Client: The target is the ABC-type glycine betaine transport system substrate-binding domain-containing protein from Vibrio.

Target sequence: MLELGLHYEPYALWGVPDYVPEELVSEVSDLTKPEVVAKMKSDIQGITPGAGITRFSIKMMDEYSLTQAGYHFHTGTEEDCFTAFEKAVENKQWVIVPLYS

Starting minibinder: MSEKERKFVELILSEEELEKLLSVAERLLRTGVNVRAIVPIDEDYLLLIFIRKKENGEVVIEVRRRKRKKQ

Predicted structure:
């Protein structure tokens, strides 16, 4: 990951659907709030091992103690990642989608 | 001008990176919902990236820098 002042490469982004209230989830550290843990899908579906977003996601799980809060990160294909997001949205579930560029 | 009034952050992307970002955005927006991304960029700041579709069908990707919450 490049260290950025104002020069950022967006290889490693975590997104949520906009129906997840911004007042409750606007930073990664918000994911451990009890009211967020109660509603957010605990499975976070990423892509292949070794991808930049996958390494970033594993780092986030550790830095923010997300596994201890009940989240589980999974690898898979790009299609697995998008499909997990699409299914969660169809069910109006709160979900995290790891974004890649 | 204060930091609260600045609404834009410059991203430097290759043409390939931009095309990938747009492809990802289009795929996510097919679900009918907009997306908000939350990314720390350093110990003091994070990026907010909003991916949305306008009523006329145009895709908008808006990037803002925000100071991280302390305490």
């Amino acid at each position: 990951m490049l260290e950025l002042g104002l020069h950022y490469e967006p290889y490693a982004l975590w997104g949520v659907p906009d129906y997840v209230p911004e007042e409750l989830v606007s930073e990664v550290s918000d994911l451990t709030k009890p009211e967020v843990v109660a509603k957010m899908k605990s499975d976070i579906q990423g892509i292949t091992p070794g991808a930049g977003i996958t390494r970033f996601s594993i780092k986030m799980m550790d830095e923010y103690s997300l596994t201890q809060a009940g989240y589980h990160f999974h690898t898979g294909t790009e299609e697995d990642c998008f499909t997990a997001f699409e299914k969660a949205v169809e069910n109006k579930q709160w979900v995290i989608v790891p974004l890649y560029s | 001008m204060s930091e609260k009034e600045r609404k834009f952050v410059e991203l430097i992307l290759s043409e390939e990176e931009l095309e990938k970002l747009l492809s990802v955005a289009e795929r996510l927006l097919r679900t009918g919902v907009n997306v908000r991304a939350i990314v720390p960029i350093d110990e003091d700041y994070l990026l907010l990236i909003f991916i949305r579709k306008k009523e006329n069908g145009e895709v908008v990707i808006e990037v803002r820098r925000r100071k991280r919450k302390k305490q």

Consultant: Every structure and binding effect we discuss is computed, not measured.

Client: True or false: with Ile38Leu, the binder no longer binds as well as the starting design.

Consultant: True, it is predicted to bind less well. Position 38, on the binder's first strand, keeps its backbone hydrogen bond to target Trp14, but leucine trades target Val28 for Val16, Val25 and Leu31. Elsewhere, binder Lys20 loses its salt bridge to target Glu78. Isoleucine branches next to the backbone, which may suit this strand better.

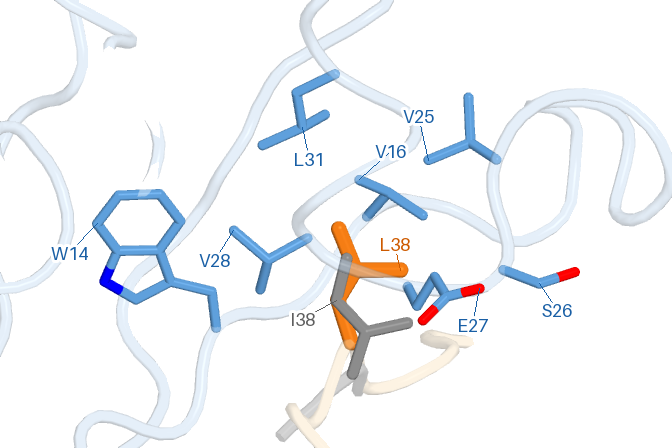
Ile38Leu near target Trp14 and Val28, with the old side chain gray, the new one orange and target residues blue. Throughout, dashed lines are the polar contacts of just the one model drawn; the text counts only contacts that most of the models share.

Client: Consider Val33Met. Does it raise, lower, or preserve binding?

Consultant: It lowers predicted binding sharply. This binder loop residue rests against target Tyr19 and Val89. Methionine keeps both and adds target Pro17, but binder Thr31 loses touch with Val89, suggesting that the longer chain crowds the site.

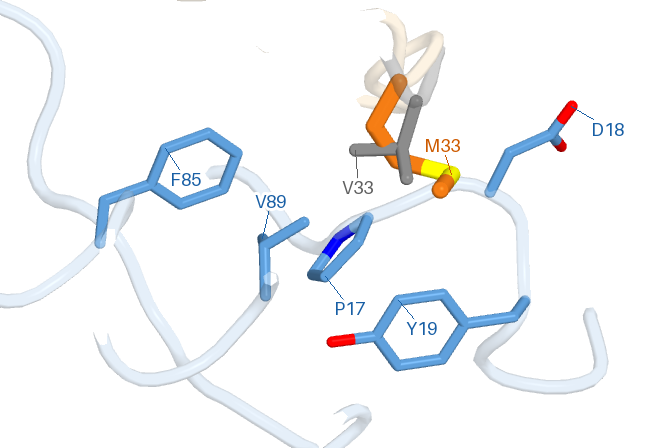
Val33Met beside target Pro17, Tyr19 and Val89.

Client: Would the Val33Leu variant outcompete the starting design?

Consultant: No, it is expected to lose badly. No reliable bound arrangement emerges, so its contacts are unknown. Leucine, like methionine, may be too large for valine's place.

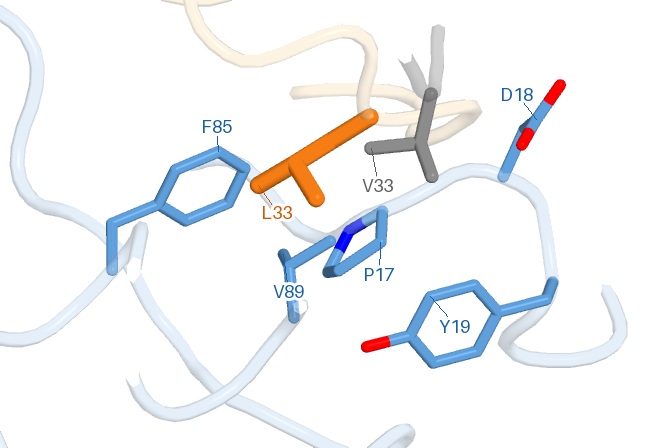
Val33Leu overlaid on the earlier design's pose, near target Tyr19 and Val89.

Client: Does Ala37Val reduce binding?

Consultant: No, it increases predicted binding. Alanine, on the binder's first strand, only grazes the target, whereas valine settles against target Leu13 and Leu99. Its two extra methyl groups probably fill a hydrophobic gap. This becomes the best design so far, and Val37 is carried forward.

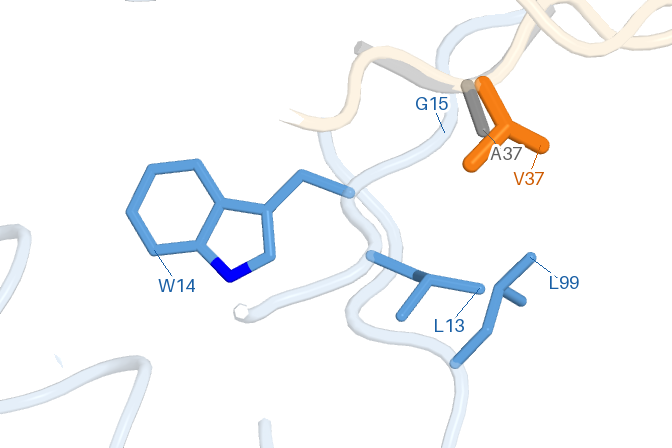
Ala37Val with target Leu13 and Leu99.

Client: True or false: with Leu48Glu + Lys70Val, the binder falls behind the best design so far.

Consultant: True, modelled binding is far weaker. On the binder's second strand, Leu48 touches target Ser26, while glutamate instead puts a negative charge near target Glu22. Binder loop position 70 has no lasting contact either way. Repulsion is a plausible cause, though the two substitutions are not separated.

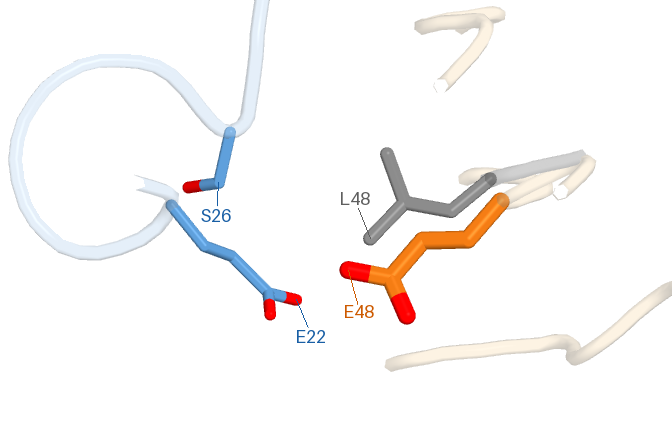
Leu48Glu near target Glu22 and Ser26.

Client: Consider Ile38Leu, now alongside Val37. Does it raise, lower, or preserve binding?

Consultant: It greatly lowers computed binding. Leucine again reaches target Val16 and Leu31, but the binder shifts, and its Val39, Pro40 and Leu48 lose target Tyr11, Val28 and Ser26, respectively. The altered branching seems to unseat neighbouring residues.

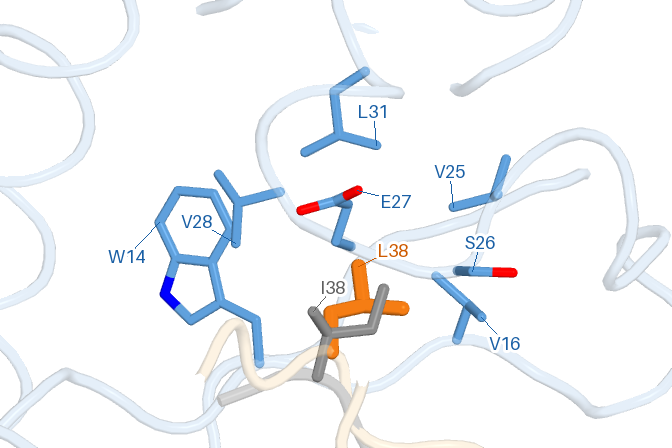
Ile38Leu among target Trp14, Val16 and Leu31.

Client: Would the Phe8Leu + Arg68Tyr variant outcompete the best design so far?

Consultant: Yes, the predictions suggest it would. At binder loop position 68, tyrosine stays against target Glu27 but gives up arginine's hydrogen bond to target Tyr64. Position 8, in the first helix, has no stable target contact before or after. However, binder Ile12, Leu13 and Leu21 newly meet target Tyr11, Leu13 and Leu99, respectively, so the helices may sit more snugly. Neither substitution earns sole credit, and both are carried forward.

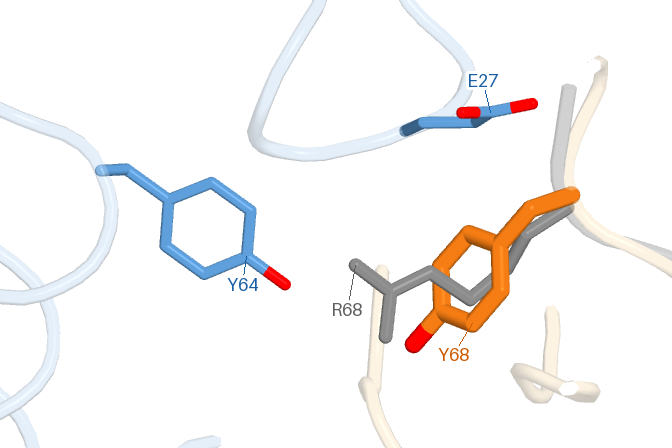
Arg68Tyr with target Glu27 and Tyr64.

Client: Does Val24Tyr + Tyr68Arg reduce binding?

Consultant: Yes, it reduces predicted binding. Val24, in the binder's second helix, nestles among target Phe82, Leu99 and Tyr100. Tyrosine keeps Phe82 and hydrogen-bonds to target Glu78, but leaves the other two. Binder Arg68 regains its bond to target Tyr64 and loses Glu27. Excess bulk at 24, the reversal at 68, or both could be responsible.

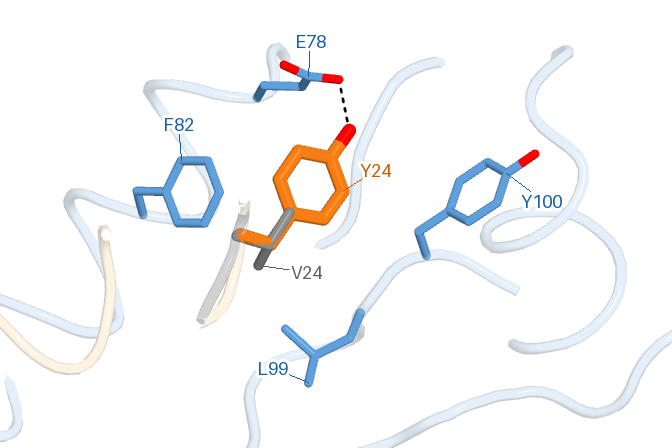
Val24Tyr among target Glu78, Phe82, Leu99 and Tyr100.

Client: True or false: with Val24Gln + Phe50Tyr, the binder no longer matches the best design so far.

Consultant: False; it is predicted to bind about as well. Glutamine keeps valine's three partners and hydrogen-bonds to the backbone of target Tyr100. On the second strand, Tyr50 still touches target Glu22 and adds a hydrogen bond to it. Such bonds replace bonds to water, so they may bring little net gain. Neither substitution is kept.

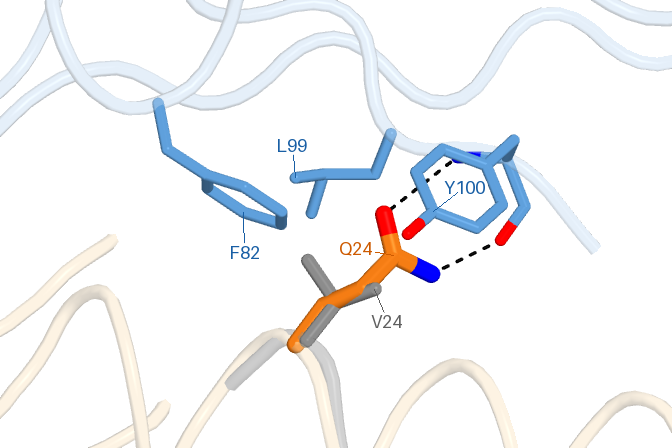
Val24Gln with target Phe82, Leu99 and Tyr100.

Client: Consider Ser23Glu + Val24Gln. Does it raise, lower, or preserve binding?

Consultant: It roughly preserves modelled binding. Position 23, on the second helix, has no persistent target partner as either residue. Gln24 again bonds to target Tyr100 while binder Lys20 loses contact with that residue, perhaps an even trade. The best design so far stands.

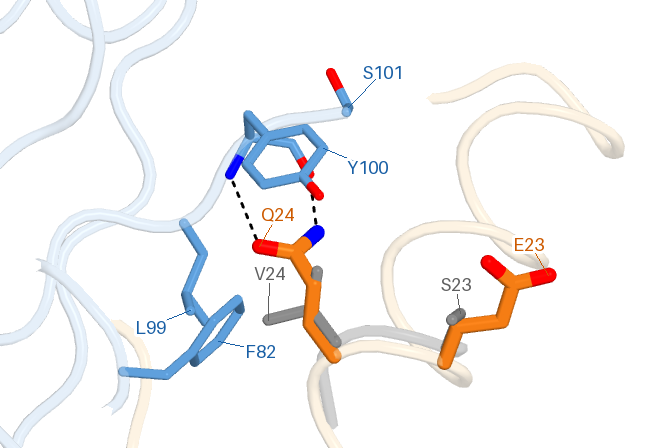
Ser23Glu + Val24Gln near target Phe82, Tyr100 and Ser101.

Client: Would Phe50Tyr alone outcompete the best design so far?

Consultant: Plausibly not; they look evenly matched in the predictions. The ring stays against target Glu22 and the new hydroxyl bonds to it, while binder Leu21 and Val33 lose target Leu99 and Pro17, respectively. Tyrosine appears tolerated, but Phe50 stays.

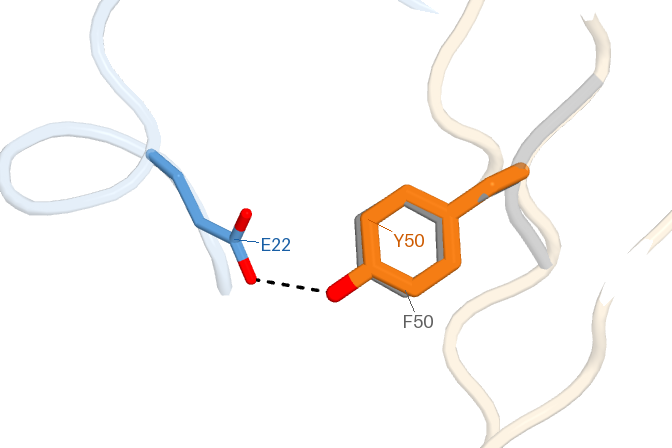
Phe50Tyr beside target Glu22.

Client: Does Glu26Val + Ile38Leu reduce binding?

Consultant: Yes, computed binding drops. Binder position 26, in the second helix, holds no steady contact either way. Leu38 swaps target Val25 for Val28, and the contacts gained earlier by binder Ile12, Leu13 and Leu21 disappear, although others form near the target's N-terminus. Leucine is the likelier cause, given its results alone.

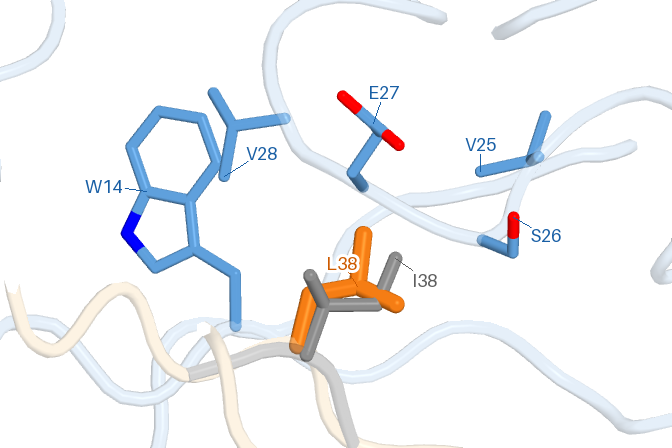
Ile38Leu near target Trp14, Val25 and Val28.

Client: True or false: with Val39Leu, the binder no longer binds as well as the best design so far.

Consultant: True, it is expected to bind less well. This first-strand position touches target Tyr11 and Leu13 as either residue, but binder Val33, Ile38 and Pro40 each lose a contact. The longer side chain may nudge the strand out of place.

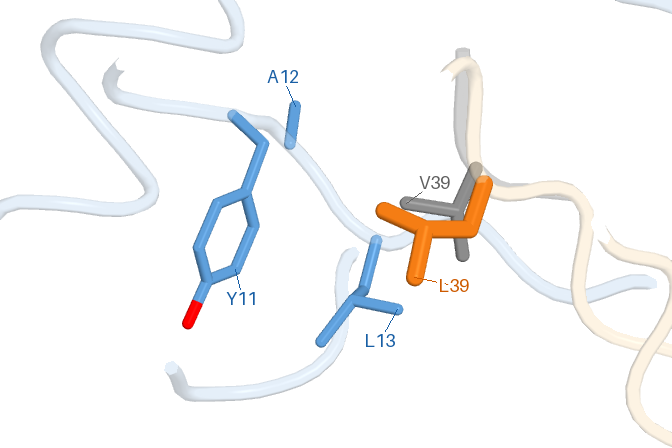
Val39Leu with target Tyr11 and Leu13.

Client: Consider Val33Leu + Phe50Met. Does it raise, lower, or preserve binding?

Consultant: It lowers predicted binding steeply. Binder Val33 now fits among target Pro17, Tyr19, Phe85 and Val89, and leucine retains only Tyr19 and Val89. Met50 loses the ring's contact with target Glu22. Both may contribute, though Val33Leu alone is already very costly in the starting design.

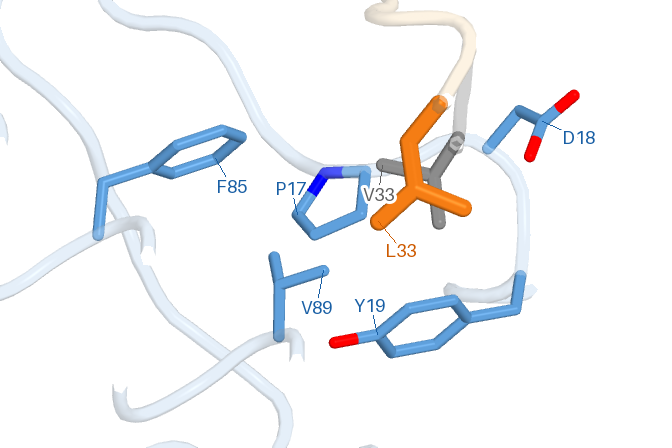
Val33Leu among target Pro17, Tyr19, Phe85 and Val89.

Client: Would the Ile38Glu + Arg66Tyr variant outcompete the best design so far?

Consultant: No, it is predicted to lose by a wide margin. Glu38 keeps only target Ser26, losing Val25, Glu27 and the backbone bond to Trp14. On the binder's third strand, Tyr66 forfeits arginine's salt bridge to target Glu22. Both make the binder more negative beside an acidic surface, which probably compounds those losses.

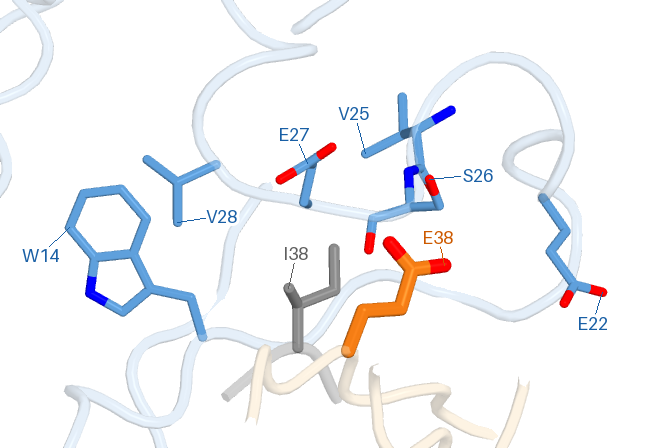
Ile38Glu near target Trp14, Glu22, Ser26 and Glu27.

Client: Does Val35Ala reduce binding?

Consultant: Yes, it reduces modelled binding. Val35, on the binder's first strand, lies against target Gly15, while alanine merely brushes target Val16, Pro17 and Asp18. Glycine has no side chain, so the binder probably must supply the bulk here.

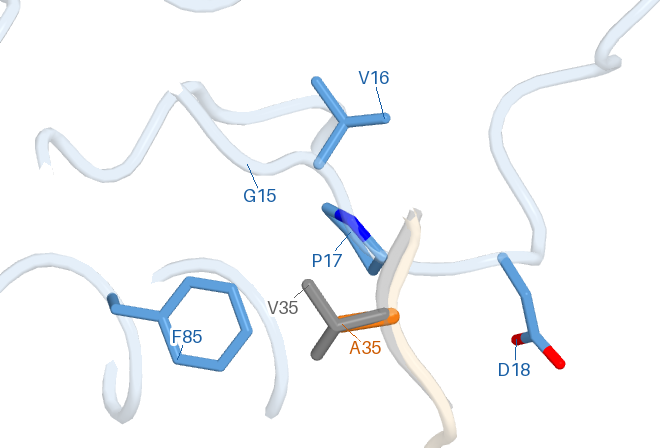
Val35Ala near target Gly15, Val16 and Pro17.

Client: Which design is best overall?

Consultant: The one carrying Phe8Leu + Ala37Val + Arg68Tyr. It is predicted to bind far better than the start, with a confidently modelled interface.

Final sequence: MSEKERKLVELILSEEELEKLLSVAERLLRTGVNVRVIVPIDEDYLLLIFIRKKENGEVVIEVRRRKYKKQ

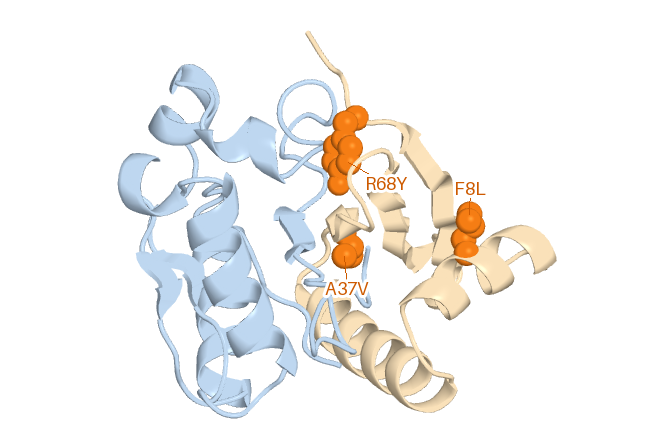
The final complex, with the target pale blue, the binder pale orange and the substituted side chains as orange spheres.

Client: What does this target want from a binder?

Consultant: The predictions favor a strand pairing with the target's backbone, through binder Asn34, Arg36 and Ile38 opposite target Asp18, Val16 and Trp14. Along this stretch they prefer hydrophobic side chains that branch next to the backbone: valine at 33, 35, 37 and 39, and isoleucine at 38.

The binder's second helix covers the hydrophobic patch around target Phe82, Phe85 and Leu99 with Leu21, Val24, Leu28 and Thr31, and glutamine is tolerated at 24. Positive charges meet the target's glutamates: binder Lys20 with Glu78, Arg27 with Glu79 and Glu86, and Arg66 with Glu22. Either phenylalanine or tyrosine serves at binder position 50, and Leu8 and Tyr68 are favored as a pair.

The predictions argue against longer side chains at 33, leucine at 38 or 39, and alanine at 35 or 37. Glutamate at 38 or 48 and tyrosine at 24 also look unfavorable, though that evidence comes only from paired substitutions.